Scientist: The target is a DUF2513 domain-containing protein from Staphylococcus equorum: MDYFKLYETILLALRNTEIDDGYKLMKHLSYDPYIQKLRSEKDEQIIKKDIFNVVDNALTDNVIKGTRNPTMDEPVYCFKGLSTKGHKYLDLLSDDSNFKKLKKFAKKQGASISAFSLNYLLDNLLQ

The starting binder is a nanobody: EVQLVESGGGVVQPGGSLRLSCVASRITDGSISIAWYRQTPGNQRDWLATIGSGGRTSYADSVKGRFTVSRDNAKNTVYLQMNSLRPEDTALYYCRDWWVGYWGQGTLVTVSS

The two are predicted to dock like this:
């Protein structure tokens, strides 16, 4: 799974403020070509977990606006679109040259990428 | 909007069988994931079985060997075949669109002499 591609996919979805909860997000993603490709290759439980990890990191980092409320089953999410930082990150991720720079840097570091790694890379590598 | 409707619940004697149906109206993609749960009064919903995209199945230990989940994609229907039923299987049974997270209304199964 390409973490940066997943992150970009989720930000593109949440830029649409009509997607204002977790159910609408997951419904939108069920029709997304990249997500459909992942579902053909991987266990859907892993994909959904990775989607929620990206959402959680984006909320924590103030990339998206909204709330997360834990429950006994799944977290309940409410969304209010992207923050100013979120729009900036989406613009940088959507540029193929920047996307290649992020991939090269992550590979050079030889480590799995966490949400803090994305913030670090975007803040330090691309500006 | 996806709507899930369970059916097939009823009253059955111990050792009997029932087949529950979960019909997913307005689904145009046959690769959805459906999970079955059950709930007794005052308790949380217990996961029982899942059938994922591609038809892979998994079961809770409590029902393995007695319950079988299957899917007919042409009818947008998932079935839960319940065999060798016991009184402790008495519960309200739910199906759930596992990917999006929607719940059905539930269908009651009562196992009693």
């Amino acid at each position: 799974m390409d973490y940066f591609k997943l992150y970009e996919t989720i930000l593109l979805a949440l830029r649409n403020t009509e997607i204002d909860d977790g159910y609408k997000l997951m419904k939108h993603l069920s029709y997304d070509p990249y997500i459909q490709k992942l579902r053909s290759e991987k266990d859907e439980q892993i994909i959904k977990k990775d989607i929620f990890n990206v959402v959680d990191n984006a909320l924590t980092d103030n990339v998206i606006k909204g709330t997360r409320n834990p429950t006994m089953d799944e977290p309940v999410y409410c969304f209010k679109g992207l923050s100013t930082k979120g729009h900036k990150y989406l613009d940088l991720l959507s540029d193929d040259s920047n996307f290649k720079k992020l991939k090269k840097f992550a590979k050079k570091q030889g480590a799995s990428i966490s949400a803090f790694s994305l913030n670090y890379l975007l803040d330090n590598l691309l500006q | 909007e996806v709507q899930l409707v369970e059916s097939g619940g009823g009253v059955v004697q111990p050792g009997g069988s029932l087949r529950l149906s979960c019909v997913a109206s307005r689904i145009t993609d046959g690769s959805i994931s459906i999970a079955w749960y059950r709930q007794t009064p005052g308790n949380q919903r217990d996961w029982l079985a899942t059938i994922g995209s591609g038809g892979r199945t998994s079961y809770a230990d409590s029902v393995k060997g007695r319950f079988t989940v299957s899917r007919d994609n042409a009818k947008n229907t998932v079935y839960l075949q319940m065999n060798s039923l016991r009184p402790e299987d008495t519960a309200l049974y739910y199906c759930r669109d596992w990917w999006v997270g929607y719940w059905g209304q539930g269908t009651l199964v009562t196992v009693s002499s």

With each chain numbered sequentially, how does it sit?

Colleague: Every structure and outcome here is a computed prediction, with no experimental test behind it. The binder's CDR3 lies against a mostly helical patch. Its W99 nestles among target M26, I35, R39, E44, I47 and I51, with W98 alongside. Binder V100 and Y102 rest on target Y23, and binder R96 forms a salt bridge with target E74. From CDR1 and CDR2, S33 and S53 hydrogen-bond to target E44.

Scientist: With that as the baseline, what does S58N/G101N do to the binder?

Colleague: It ranks far lower. S58 in CDR2 has no stable contact, and G101 in CDR3 only grazes target Y23. The mutant cannot be placed reliably, and those sparse contacts don't explain why.

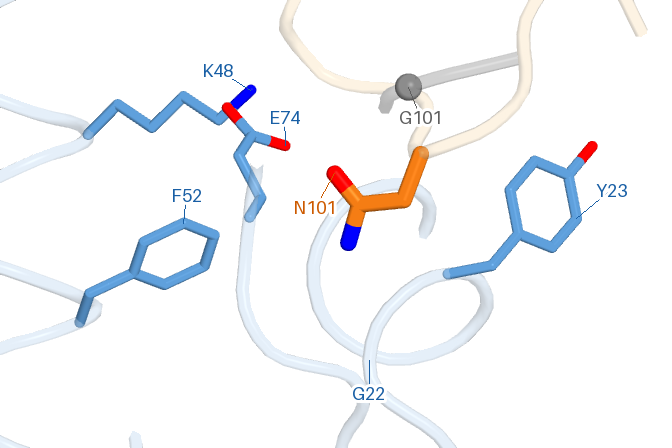
G101N near target Y23, K48 and E74, with the old side chain gray, the new one orange and target residues blue. Throughout, dashed lines are the polar contacts of just the one model drawn; the text goes by what most predictions agree on, which may be fewer bonds.

Scientist: What about D29F/S33D/Y102V?

Colleague: Predicted binding is much weaker, with no dependable pose. Aspartate at 33 could repel the serine's partner, target E44. But D29 near target Q36 and Y102 on target Y23 also change, so the cause is unresolved.

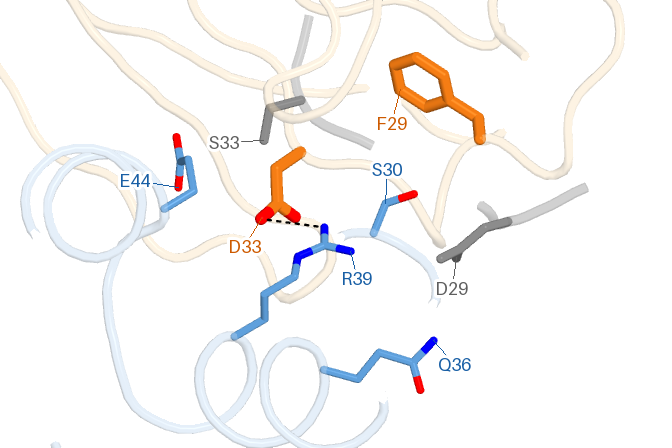
S33D and D29F with target S30, Q36, R39 and E44.

Scientist: And G101N alone?

Colleague: It ranks lower, and its placement is uncertain. In this baseline, the loop may benefit from glycine's small size or backbone freedom.

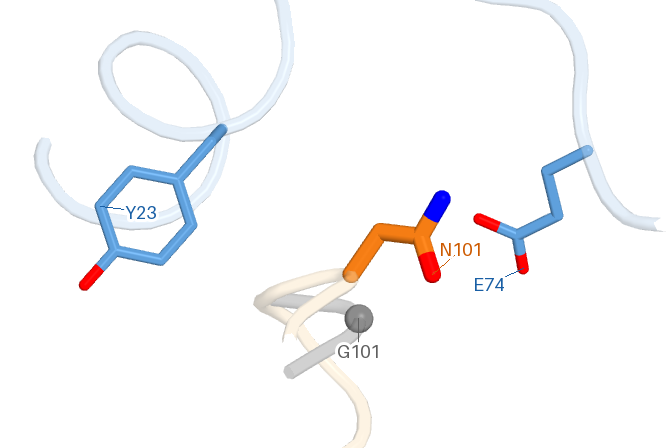
G101N with target Y23 and E74.

Scientist: How does G101V compare with the baseline?

Colleague: It is also predicted to be harmful, leaving no clear pose. Both a polar and a hydrophobic replacement lose to glycine here, so polarity alone seems an unlikely explanation.

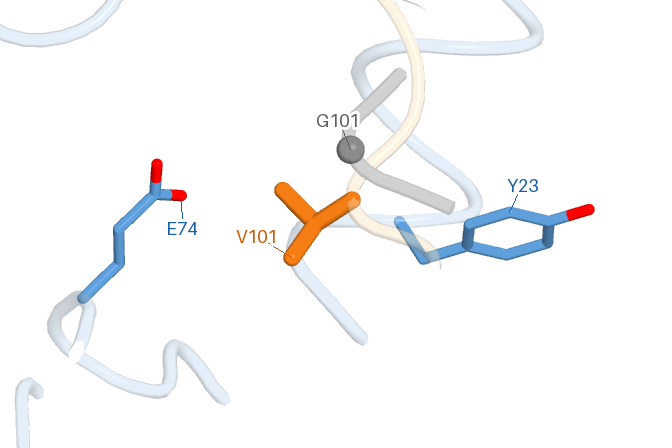
G101V with target Y23 and E74.

Scientist: What happens with S53D in CDR2?

Colleague: The mutant is predicted to bind more weakly. A hydroxyl bonded to target E44 becomes a carboxylate, which probably repels that glutamate, though there is no reliable structure to show it.

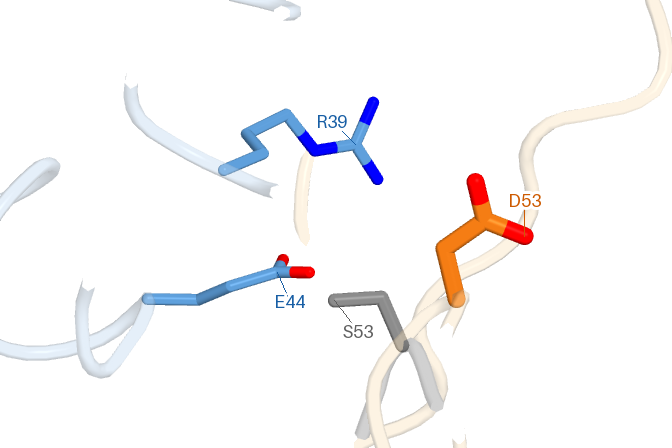
S53D with target R39 and E44.

Scientist: And Y102I in CDR3?

Colleague: That ranks higher and becomes the baseline. Isoleucine keeps the packing against target Y23. Binder R96 gains a salt bridge to target D73 and binder V100 reaches target M26, while framework Q44 leaves target M72. The smaller side chain may let the loop settle better.

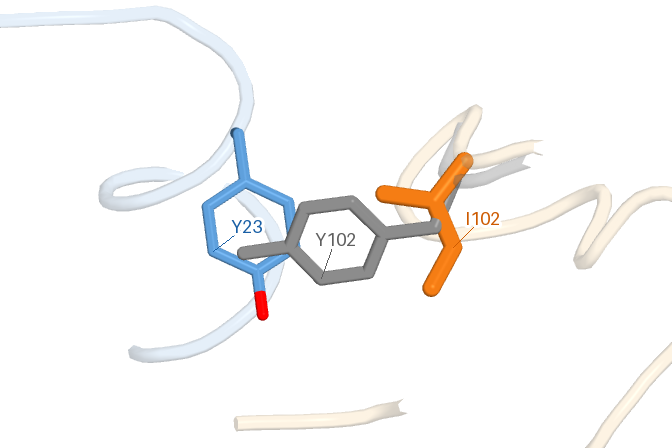
Y102I beside target Y23.

Scientist: What does R96Q/V100Y do?

Colleague: It weakens predicted binding. Glutamine hydrogen-bonds to target E74, replacing arginine's salt bridges to D73 and E74. Tyrosine covers the same target residues as valine: Y23, M26 and K27. Lost charge pairing is a plausible cost, but neither mutation is isolated.

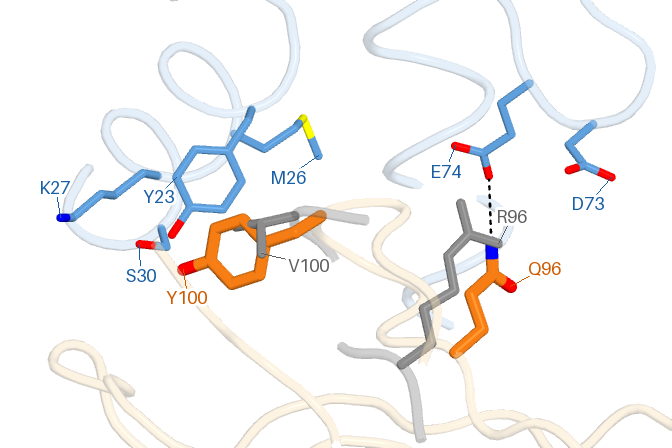
R96Q and V100Y with target Y23, M26, K27, D73 and E74.

Scientist: How about S33H?

Colleague: It is predicted to be very harmful. The serine bonds to target E44, whereas the histidine mutant has no trustworthy placement. Histidine can hydrogen-bond too, so its ring may simply be too large.

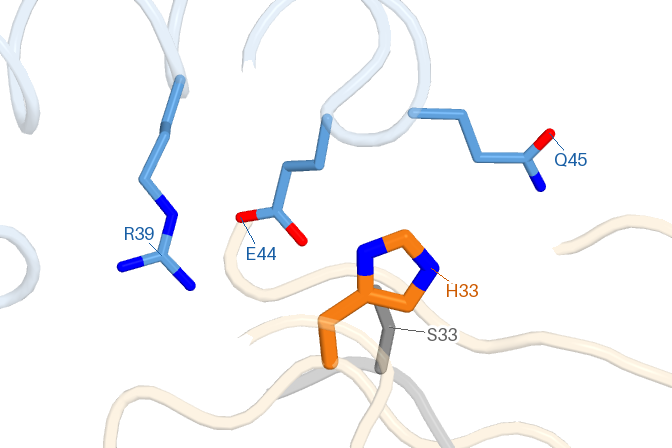
S33H with target R39, E44 and Q45.

Scientist: And S31E/S53W/W99D?

Colleague: This mutant ranks far lower, with no settled pose. In the baseline, S31's backbone bonds to target R39, S53 bonds to target E44, and W99 fills a largely hydrophobic site. Aspartate seems ill suited to that site, but any of these mutations could contribute.

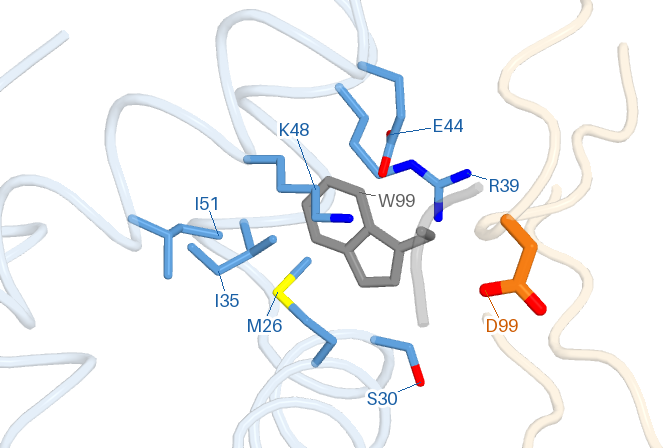
W99D with target M26, I35, R39, E44, K48 and I51.

Scientist: What about R26Q/D29L in CDR1?

Colleague: Predicted binding is far weaker, and the pose becomes uncertain. Binder R26 sits near the like-charged target K27, and binder D29 only brushes target Y31 and Q36. Removing a repulsion would ordinarily help, so the contacts don't account for this.

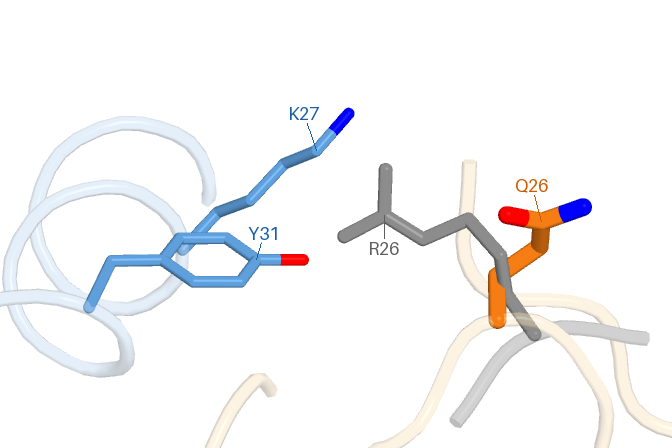
R26Q with target K27 and Y31.

Scientist: How does W98F/G101N fare?

Colleague: It is predicted to bind more tightly, and both mutations join the baseline. Phenylalanine lies against target Q45 and K48, where tryptophan lies against E44 and Q45, and the backbone bond to K48 persists. N101 packs against and hydrogen-bonds to target E74, while binder R56 gains a salt bridge to target D43. Since G101N alone ranks lower in the starting design, its effect may depend on the neighboring F98 or I102.

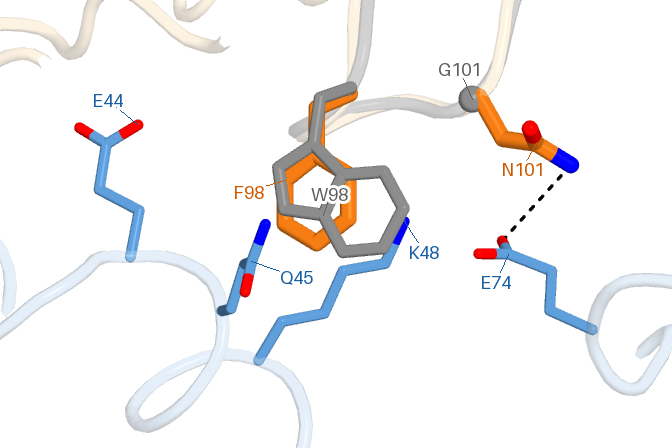
W98F and G101N with target E44, Q45, K48 and E74.

Scientist: And W99L?

Colleague: It ranks much lower and cannot be positioned with confidence. Besides its broad packing, tryptophan hydrogen-bonds to the backbone of target M26. Leucine is smaller and has no side-chain donor, which suggests hydrophobicity alone is insufficient.

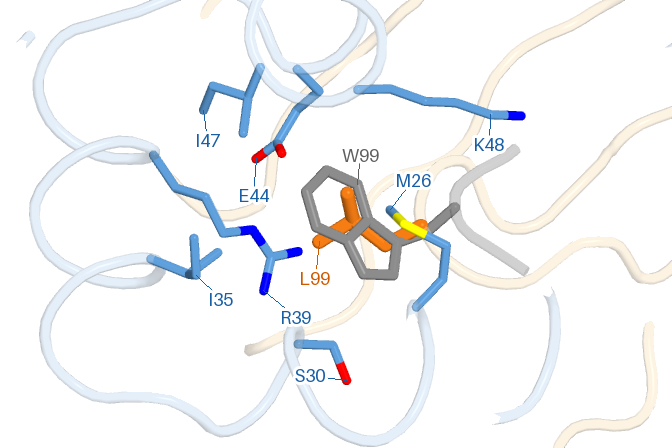
W99L with target M26, I35, R39, E44, I47 and K48.

Scientist: What comes of S53V/V100I/N101V?

Colleague: Weaker predicted binding. The valines cannot make the side-chain hydrogen bonds of S53 to target E44 and N101 to target E74. I100 keeps target Y23 and K27 but loses M26. Binder W99 also loses its bonds to target M26 and K48, and binder R56 its salt bridge. New contacts, including framework R45 with target D73, apparently don't compensate.

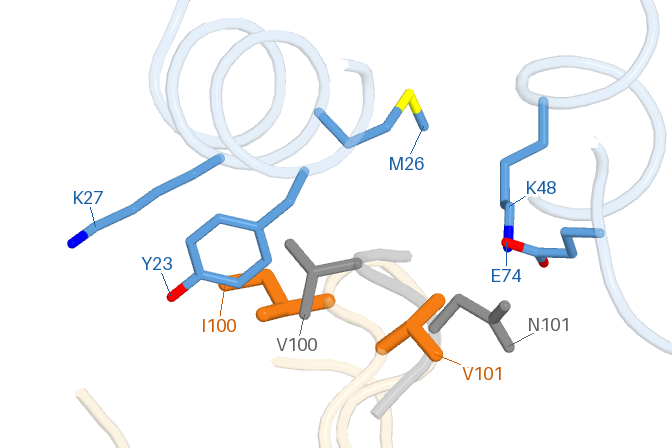
V100I and N101V with target Y23, M26, K27, K48 and E74.

Scientist: And S33R/S53L/I102P?

Colleague: The combination is predicted to be strongly harmful, and no credible pose emerges. Bulky residues replace the serines that hold target E44, and proline may distort the loop where I102 meets target Y23. Their effects can't be separated.

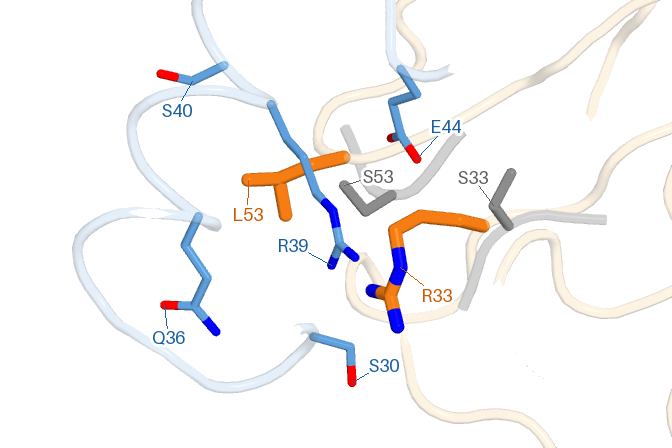
S33R and S53L with target Q36, R39, S40 and E44.

Scientist: What about W99F/I102Y?

Colleague: It is predicted to bind much more weakly, with its placement unresolved. Phenylalanine is aromatic but lacks the ring NH that can bond to target M26's backbone. The mutant also undoes the helpful Y102I beside target Y23, so both mutations may matter.

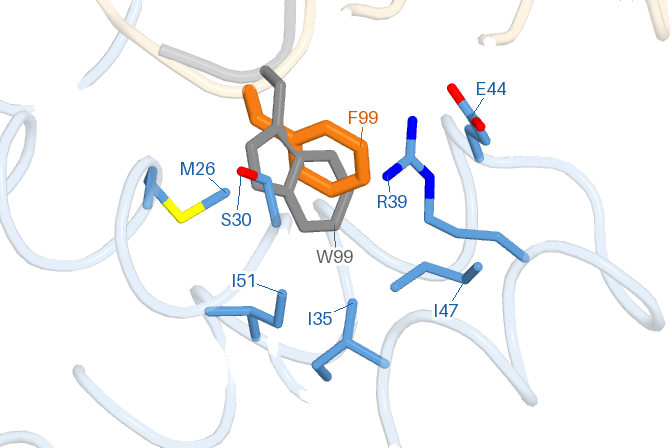
W99F with target M26, I35, R39, E44, I47 and I51.

Scientist: How does R56Y in CDR2 do?

Colleague: It is predicted to be harmless, ranking about level, and the baseline stays. The salt bridge to target D43 disappears, tyrosine merely skims target S40, and binder S53 gains a bond to target R39. That salt bridge appears dispensable.

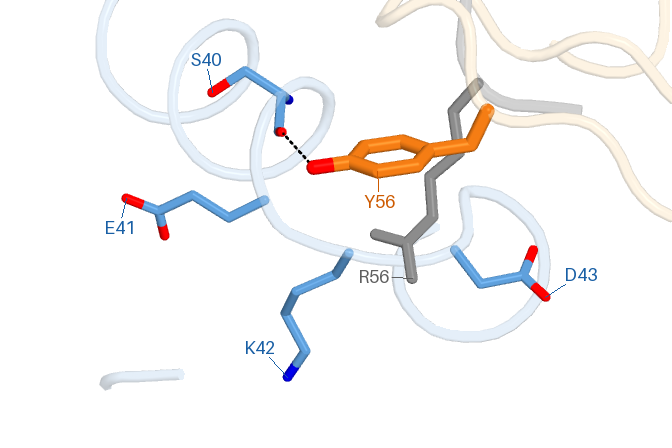
R56Y with target S40, E41, K42 and D43.

Scientist: And G54S/R56I/S58N?

Colleague: Predicted binding is stronger, making this the baseline. Where glycine has no lasting contact, S54 bonds to the backbone of target R39 and rests against target S40. I56 trades the salt bridge for light contact with target E41 and K42, and N58 just reaches target D43. Serine's contacts offer an explanation, but the gain belongs to the set.

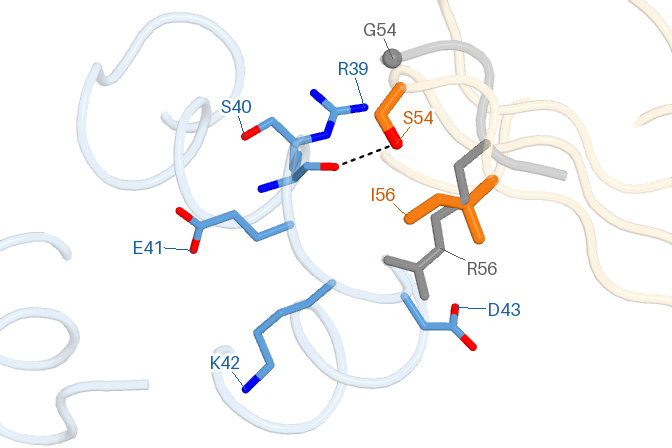
G54S and R56I with target R39, S40, E41, K42 and D43.

Scientist: What does T50I do?

Colleague: It is predicted to be helpful and is carried forward. Threonine at this CDR2 position hardly meets target Q45, whereas isoleucine packs against it, as framework W47 now does. Binder I56 settles onto target E41 and K42, although binder N101 loses its bond to target E74. Long polar side chains have hydrocarbon stems, and covering them may explain the gain.

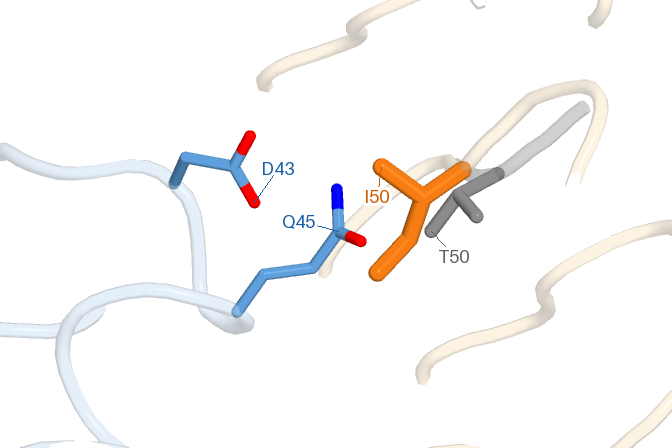
T50I with target D43 and Q45.

Scientist: And I56K/V100T/N101G?

Colleague: That ranks far lower. K56 bonds to target E41's backbone in place of isoleucine's packing. T100 touches target Y23 and K27 instead of Y23 and M26. Glycine gives up N101's packing on target E74 and the bond it now makes to target D73. Binder S54 and N58 lose their bonds to target R39 and D43, though new bonds form elsewhere. No single mutation can be blamed.

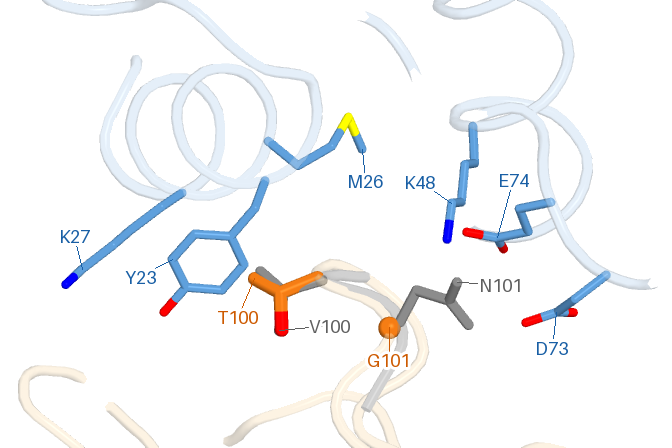
V100T and N101G with target Y23, M26, K27, D73 and E74.

Scientist: Which design is best overall?

Colleague: The one carrying T50I/G54S/R56I/S58N/W98F/G101N/Y102I, which ranks far higher than the start and has a confidently predicted interface: EVQLVESGGGVVQPGGSLRLSCVASRITDGSISIAWYRQTPGNQRDWLAIIGSSGITNYADSVKGRFTVSRDNAKNTVYLQMNSLRPEDTALYYCRDFWVNIWGQGTLVTVSS

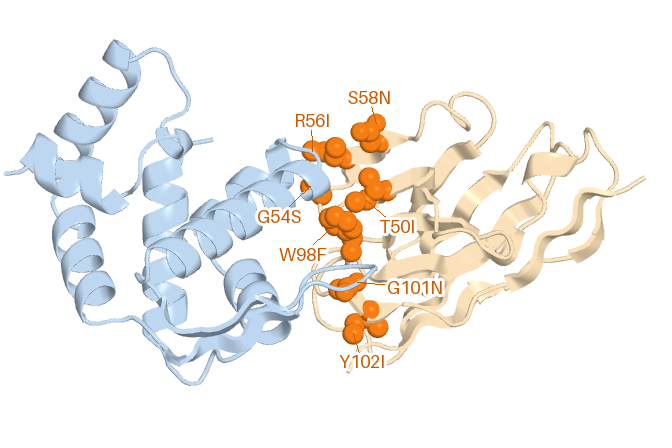
The final complex, with the target pale blue, the binder pale orange and side chains that differ from the start as orange spheres.

Scientist: So what does this target want from a binder?

Colleague: The predictions favor tryptophan at binder position 99, filling the site around target M26, I35, I47 and I51 while bonding to M26's backbone. They also favor small hydroxyl side chains at binder 33 and 53 for target E44, and R96 facing the target's acidic D73 and E74.

Around that core, they prefer moderately sized hydrophobic residues. Binder I50 and I102 each have support from a single mutation, while the evidence for I56, F98 and V100 comes from combinations. The same caveat applies to the polar S54, N58 and N101, and N101 is favored only in context.

The predictions argue against replacing W99, putting acidic or bulky residues at 33 or 53, and changing R26 and D29 together, however peripheral those binder residues look.